The site on this target, a DUF3718 domain-containing protein from an unclassified Aliiglaciecola, mixes charged, polar and hydrophobic side chains across helices and loops. A binder has to fit that uneven surface while compensating any polar group it takes out of water. Here the binder is a 121-residue nanobody. All structures and binding outcomes below are computed, not measured.

Target sequence: MIRKLFIILTFVMINVFYASNAKGDINTALNSLCAIVASDDYSNLQQKLTEMRTQYRLKLQHYYDGISCGGQSLIRTALLNEAHHTAQLLMKNLPKSKLTAPERDGKTLRQWINEKNLMGTPSSDVLSNQL

Starting nanobody: QVQLQESGGGLVQAGGSLRLSCAASGTTDIILLMGWYRQAPGKEREFVAAIFSDGDLDYADSVKGRFTISRDNAKNTVYLQMNSLKPEDTAVYYCAVIVMNRRTPQLYEYWGQGTQVTVSS

Numbering is sequential along each chain and follows no antibody scheme. Each mutant is built on and compared with the baseline, the best design so far.

## Mutant 1: F52D

Binder Phe52, in CDR2, rests against target Arg57, Leu58 and His62. F52D is worth a look, because it is predicted to improve binding. Asp52 stays against His62 and forms a salt bridge with target Lys59, as binder Asp54 now does too. Charge pairing apparently serves this spot better than aromatic packing. The change enters the baseline.

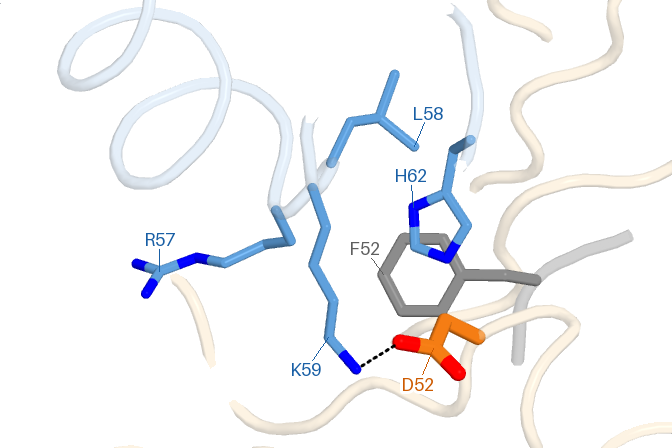
F52D with target Arg57, Leu58, Lys59 and His62, showing the old side chain in gray, the new in orange and target residues in blue. Throughout, dashed lines are the polar contacts of just the one model drawn; the text goes by what most predictions agree on, which may be fewer bonds.

## Mutant 2: S53K

Binder Ser53, in CDR2, only grazes target His62. If we introduce S53K, we see steady predicted binding. Lys53 leans on His62, but the pose shifts and binder Asp54 loses its salt bridge to target Lys59. Gains and losses may cancel, and the baseline stands.

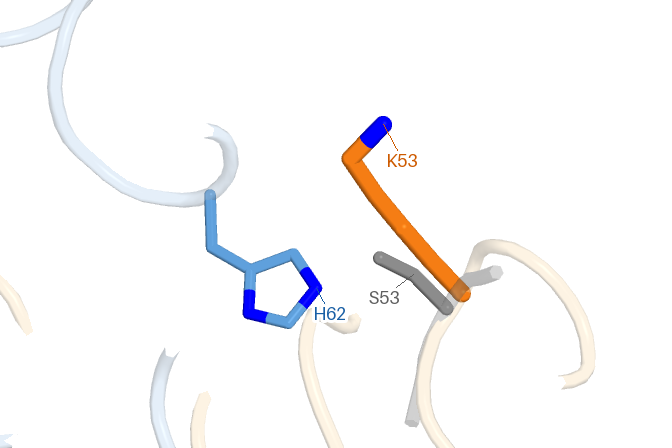
S53K with target His62.

## Mutant 3: D52W and M100W

Binder Asp52 pairs with target Lys59 and touches His62, while Met100, in CDR3, brushes target His62 and Gly66. The pair under evaluation is D52W with M100W, and the result is a looser predicted binder than the baseline.

Trp52 contacts and hydrogen-bonds to target Arg57 and His62, and Trp100 meets Gly66. However, neither position 52 nor binder Asp54 now bridges to Lys59. That loss may outweigh the added packing, though the changes are not separated. Neither is kept.

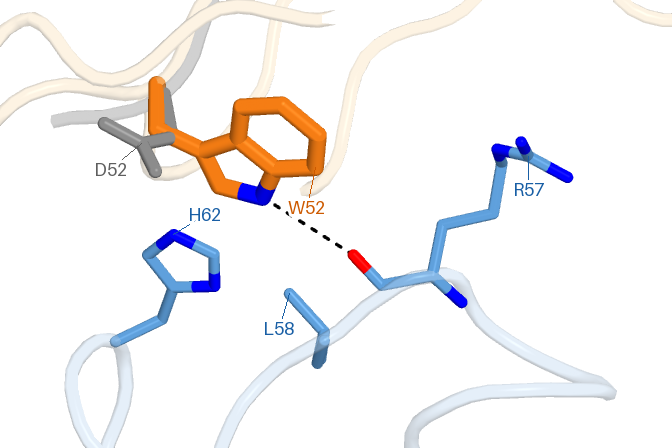
D52W with target Arg57, Leu58 and His62, the old binder overlaid on the new pose.

## Mutant 4: L32F

Binder Leu32, in CDR1, lies against target His62. Consider L32F, which greatly worsens predicted binding. The mutant cannot be placed reliably on the target, so there are no contacts to interpret. The ring may simply be too bulky here. Leu32 stays.

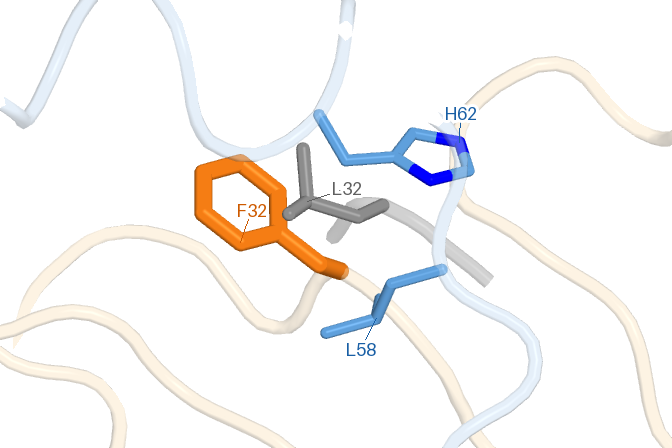
L32F with target Leu58 and His62.

## Mutant 5: D56I

Binder Asp56, in CDR2, forms a salt bridge with target Lys59. The D56I mutant's computed affinity is lower than the baseline's. Ile56 hardly reaches the lysine, and binder Asp52 and Asp54 lose their bridges to it as well. This suggests that the acids hold Lys59 as a group. The change is dropped.

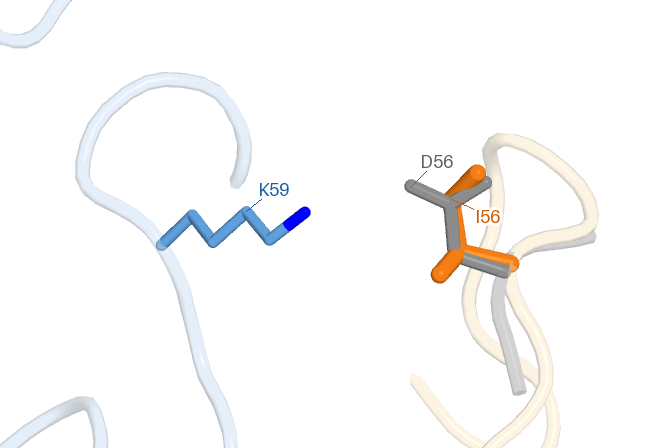
D56I with target Lys59.

## Mutant 6: D58E and E109R

Binder Asp58, in CDR2, pairs with target Arg57, and Glu109, in CDR3, skims target Tyr56. Predicted effect of D58E with E109R on target engagement: improved relative to the baseline.

Glu58 bridges to target Arg53 as well as Arg57, plausibly because its extra methylene adds reach. Arg109 lies against Tyr56 and hydrogen-bonds to the backbone of target Gln55. Either change could account for the gain, and both are carried forward.

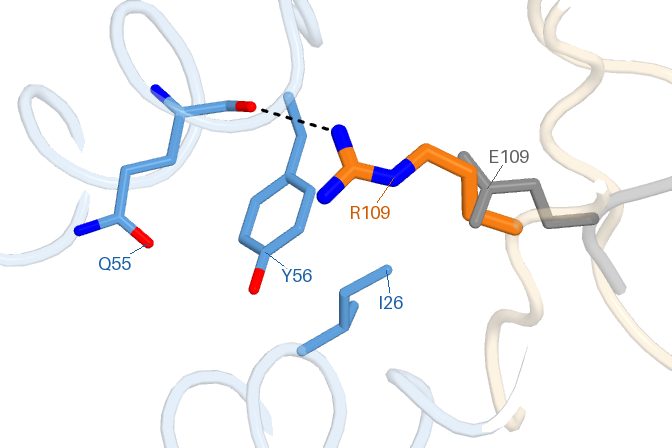
E109R with target Ile26, Gln55 and Tyr56.

## Mutant 7: D54E and Y110R

Binder Asp54, in CDR2, hydrogen-bonds to target Gln61 and His62, while Tyr110, in CDR3, has no consistent partner. D54E with Y110R is worth a look, because the pair is predicted to impair binding.

Glu54 keeps only the Gln61 bond, Arg110 finds no lasting contact, and binder Asp52 loses its bridge to target Lys59. The longer acid may unsettle CDR2, although the added positive charge could also contribute. Neither change is kept.

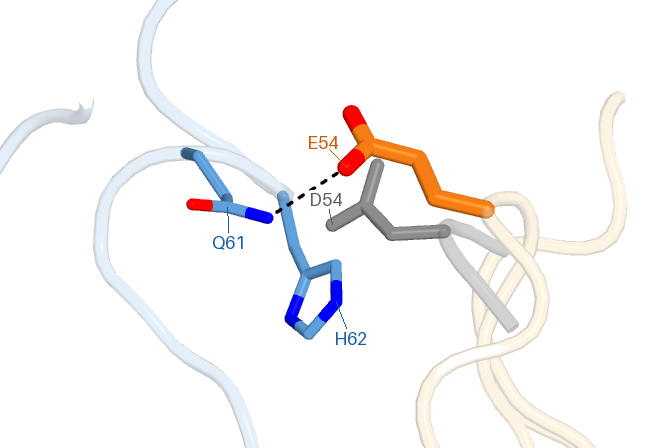
D54E with target Gln61 and His62.

## Mutant 8: D54T and R109Y

Binder Asp54 bonds to target Gln61 and His62, and binder Arg109 engages target Gln55 and Tyr56. If we introduce D54T and R109Y, we see much looser binding in the prediction.

The pose shifts, Thr54 has no stable partner, and Tyr109 only brushes target Ser20 and Asn21. Binder Asp52 also lets go of target Lys59. Losing polar anchors in both loops may explain the size of the drop. The baseline stands.

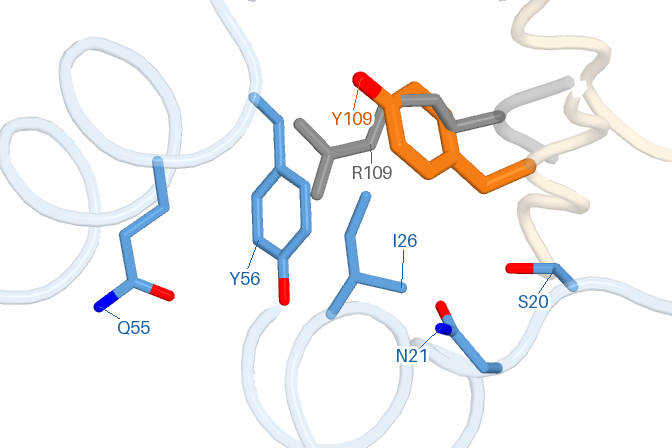
R109Y with target Ser20, Asn21, Ile26, Gln55 and Tyr56.

## Mutant 9: I98L and R102S

In CDR3, Ile98 sits against target Tyr56 and Leu58, while binder Arg102 makes no lasting contact. Under evaluation are I98L and R102S, and the result is a far looser predicted binder.

Leu98 retains only Leu58, and Ser102 grazes target Arg104. The pose moves, and binder Asp52 loses its bridge to target Lys59. Altered branching at 98 may spoil the fit, but this pair alone cannot assign the loss. Both changes are dropped.

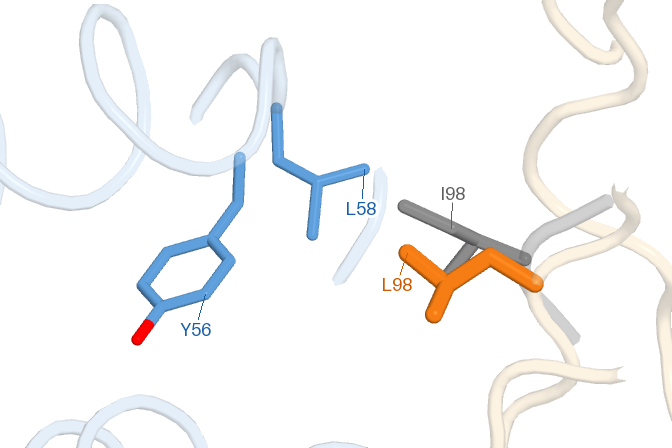
I98L with target Tyr56 and Leu58.

## Mutant 10: L32I

Binder Leu32 now touches target Leu58 and His62. Consider L32I, which tends to leave predicted binding alone. Ile32 keeps both contacts, so an aliphatic side chain of equal size seems to do the same job. The baseline retains leucine.

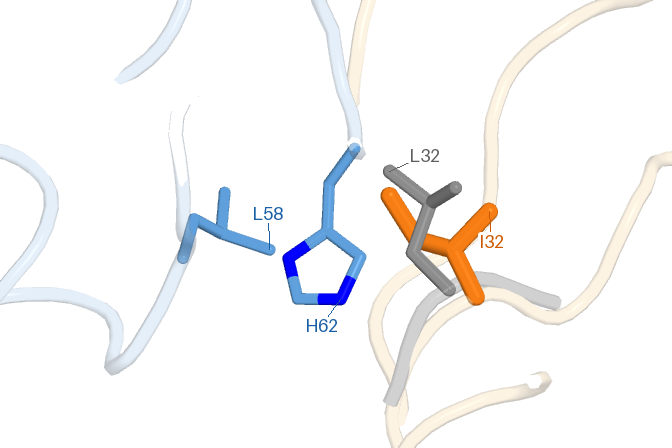
L32I with target Leu58 and His62.

## Mutant 11: P105L

Binder Pro105, in CDR3, rests on target Gly66. The P105L mutant's modelled affinity is higher than the baseline's. Leu105 keeps that contact and also reaches target Arg104, whose long aliphatic stem may offer it a packing surface.

In the binder's framework, Leu4 and Gln113 gain contacts with target Ala19 and Phe17, respectively, and binder Trp111 forms a backbone hydrogen bond with target Ser20. The change joins the baseline.

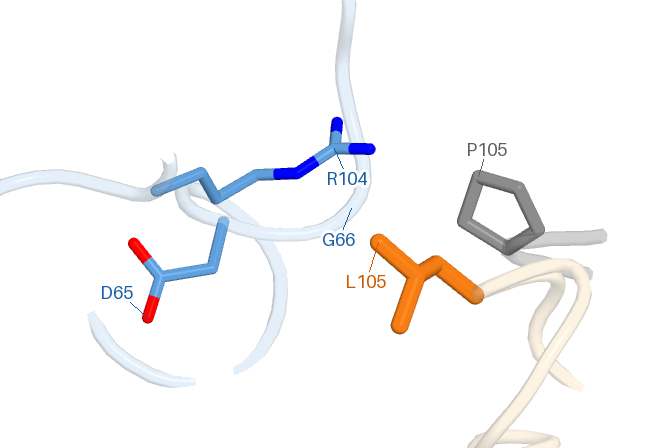
P105L with target Asp65, Gly66 and Arg104.

## Mutant 12: L32V

In this baseline, binder Leu32 contacts target His62. Predicted effect of L32V on target engagement: comparable to the baseline. Val32 still reaches His62, which suggests that a smaller aliphatic group suffices. Binder Asp54 loses its bonds to target Lys59 and His62, perhaps offset by a new hydrogen bond from binder Asp52 to that histidine. Leu32 stays.

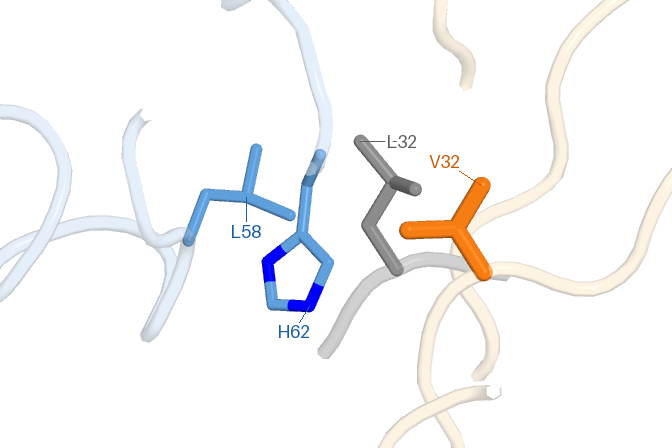
L32V with target Leu58 and His62.

## Mutant 13: R103G

Binder Arg103, in CDR3, has no regular partner on the target. R103G is worth a look, because it doesn't move predicted binding. Gly103 is likewise unengaged. The framework contacts that arrived with P105L disappear at no evident cost, so they probably contribute little. The baseline is unchanged.

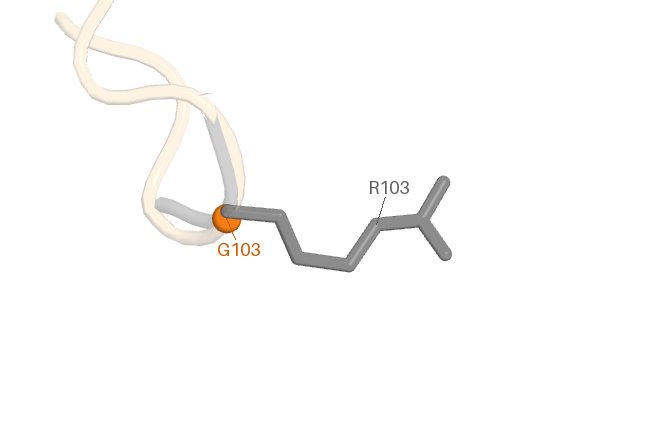
R103G, with no target residue near enough to draw.

## Mutant 14: Y110N

Binder Tyr110 now lies against target Asn21. If we introduce Y110N, computed binding holds steady. Asn110 makes no persistent contact, and the same framework contacts fall away. This part of the interface appears to bear little load. The change is not adopted.

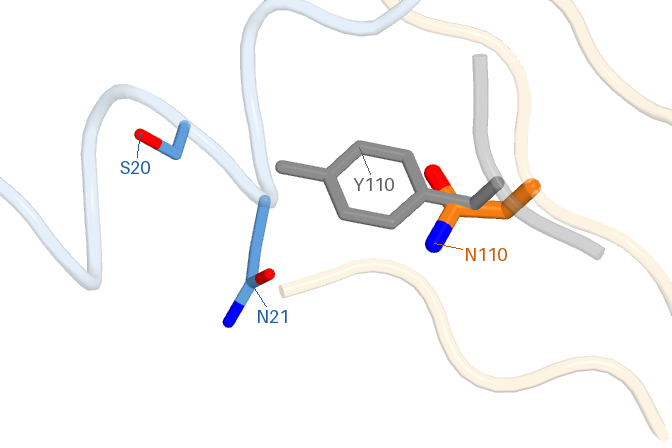
Y110N with target Ser20 and Asn21.

## Mutant 15: D54S and R109K

Binder Asp54 engages target Lys59, Gln61 and His62. Binder Arg109 touches target Tyr56 and bonds to the target backbone at Ala22 and Gln55. It is D54S with R109K that is being evaluated, and the mutant is predicted to bind more loosely than the baseline.

Ser54 scarcely reaches Gln61, Lys109 only grazes Gln55, and binder Asp52 loses its bridge to Lys59. Positive charge alone does not seem to reproduce arginine's contacts, though the missing acid could equally explain the decline. Neither change is kept.

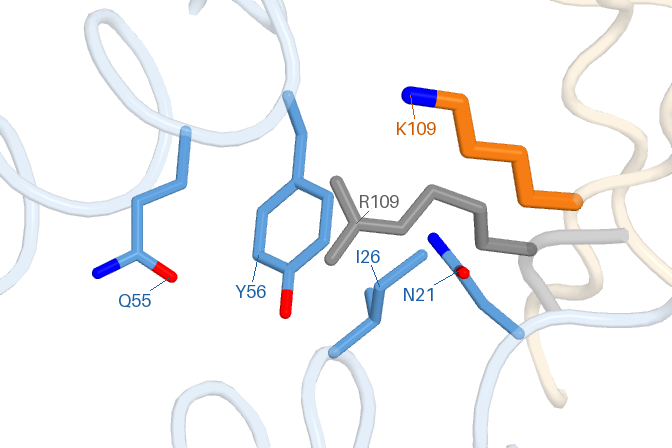
R109K with target Asn21, Ile26, Gln55 and Tyr56.

## Mutant 16: I98L

Binder Ile98 nestles among target Ile26, Tyr56 and Leu58. Consider I98L on its own, which sharply worsens predicted binding. Leu98 keeps Ile26 and Leu58 but again loses Tyr56, and the pose shifts. The large loss therefore does not require R102S. Because leucine and isoleucine are isomers, shape is the likely cause. Ile98 stays.

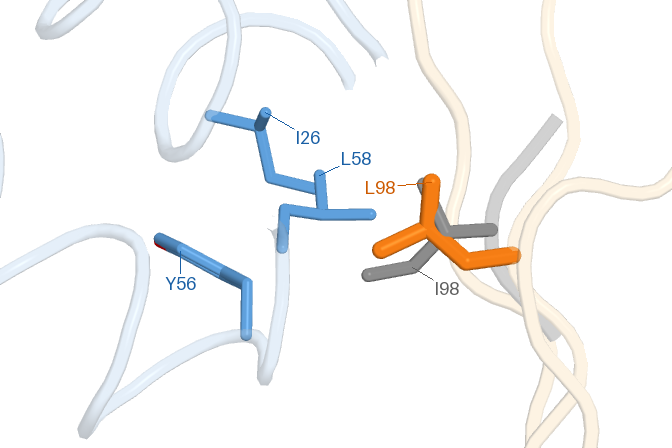
I98L with target Ile26, Tyr56 and Leu58.

## The resulting design

The best design carries F52D, D58E, P105L and E109R. It is predicted to bind far better than the starting nanobody, and its interface is modelled with confidence.

Final sequence: QVQLQESGGGLVQAGGSLRLSCAASGTTDIILLMGWYRQAPGKEREFVAAIDSDGDLEYADSVKGRFTISRDNAKNTVYLQMNSLKPEDTAVYYCAVIVMNRRTLQLYRYWGQGTQVTVSS

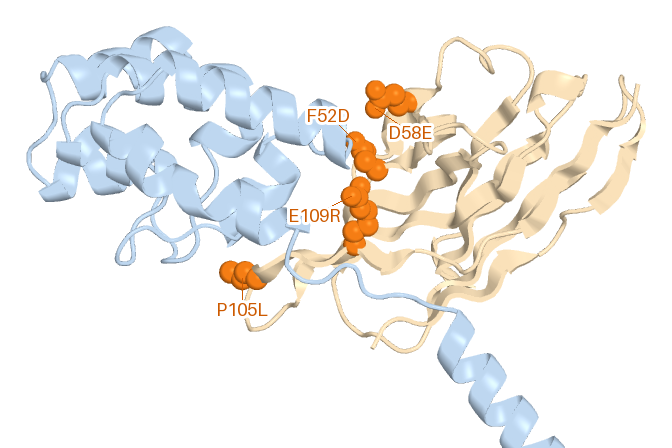
The final complex, with the target in pale blue, the binder in pale orange and side chains that differ from the start as orange spheres.

The predictions favor an acidic CDR2 facing the target's basic side chains. Binder Asp52, Asp54 and Asp56 gather around target Lys59, while binder Glu58 spans target Arg53 and Arg57. In CDR3 they favor isoleucine at 98 for the target's hydrophobic patch, leucine at 105 to reach target Arg104, and arginine at 109 beside target Gln55 and Tyr56. The evidence for binder positions 54, 58 and 109 comes only from paired changes.

Binder position 32 accepts leucine, isoleucine or valine, and positions 103 and 110 tolerate glycine and asparagine, respectively. The predictions argue against phenylalanine at 32, leucine at 98, and hydrophobic replacements for the acids at 52 and 56.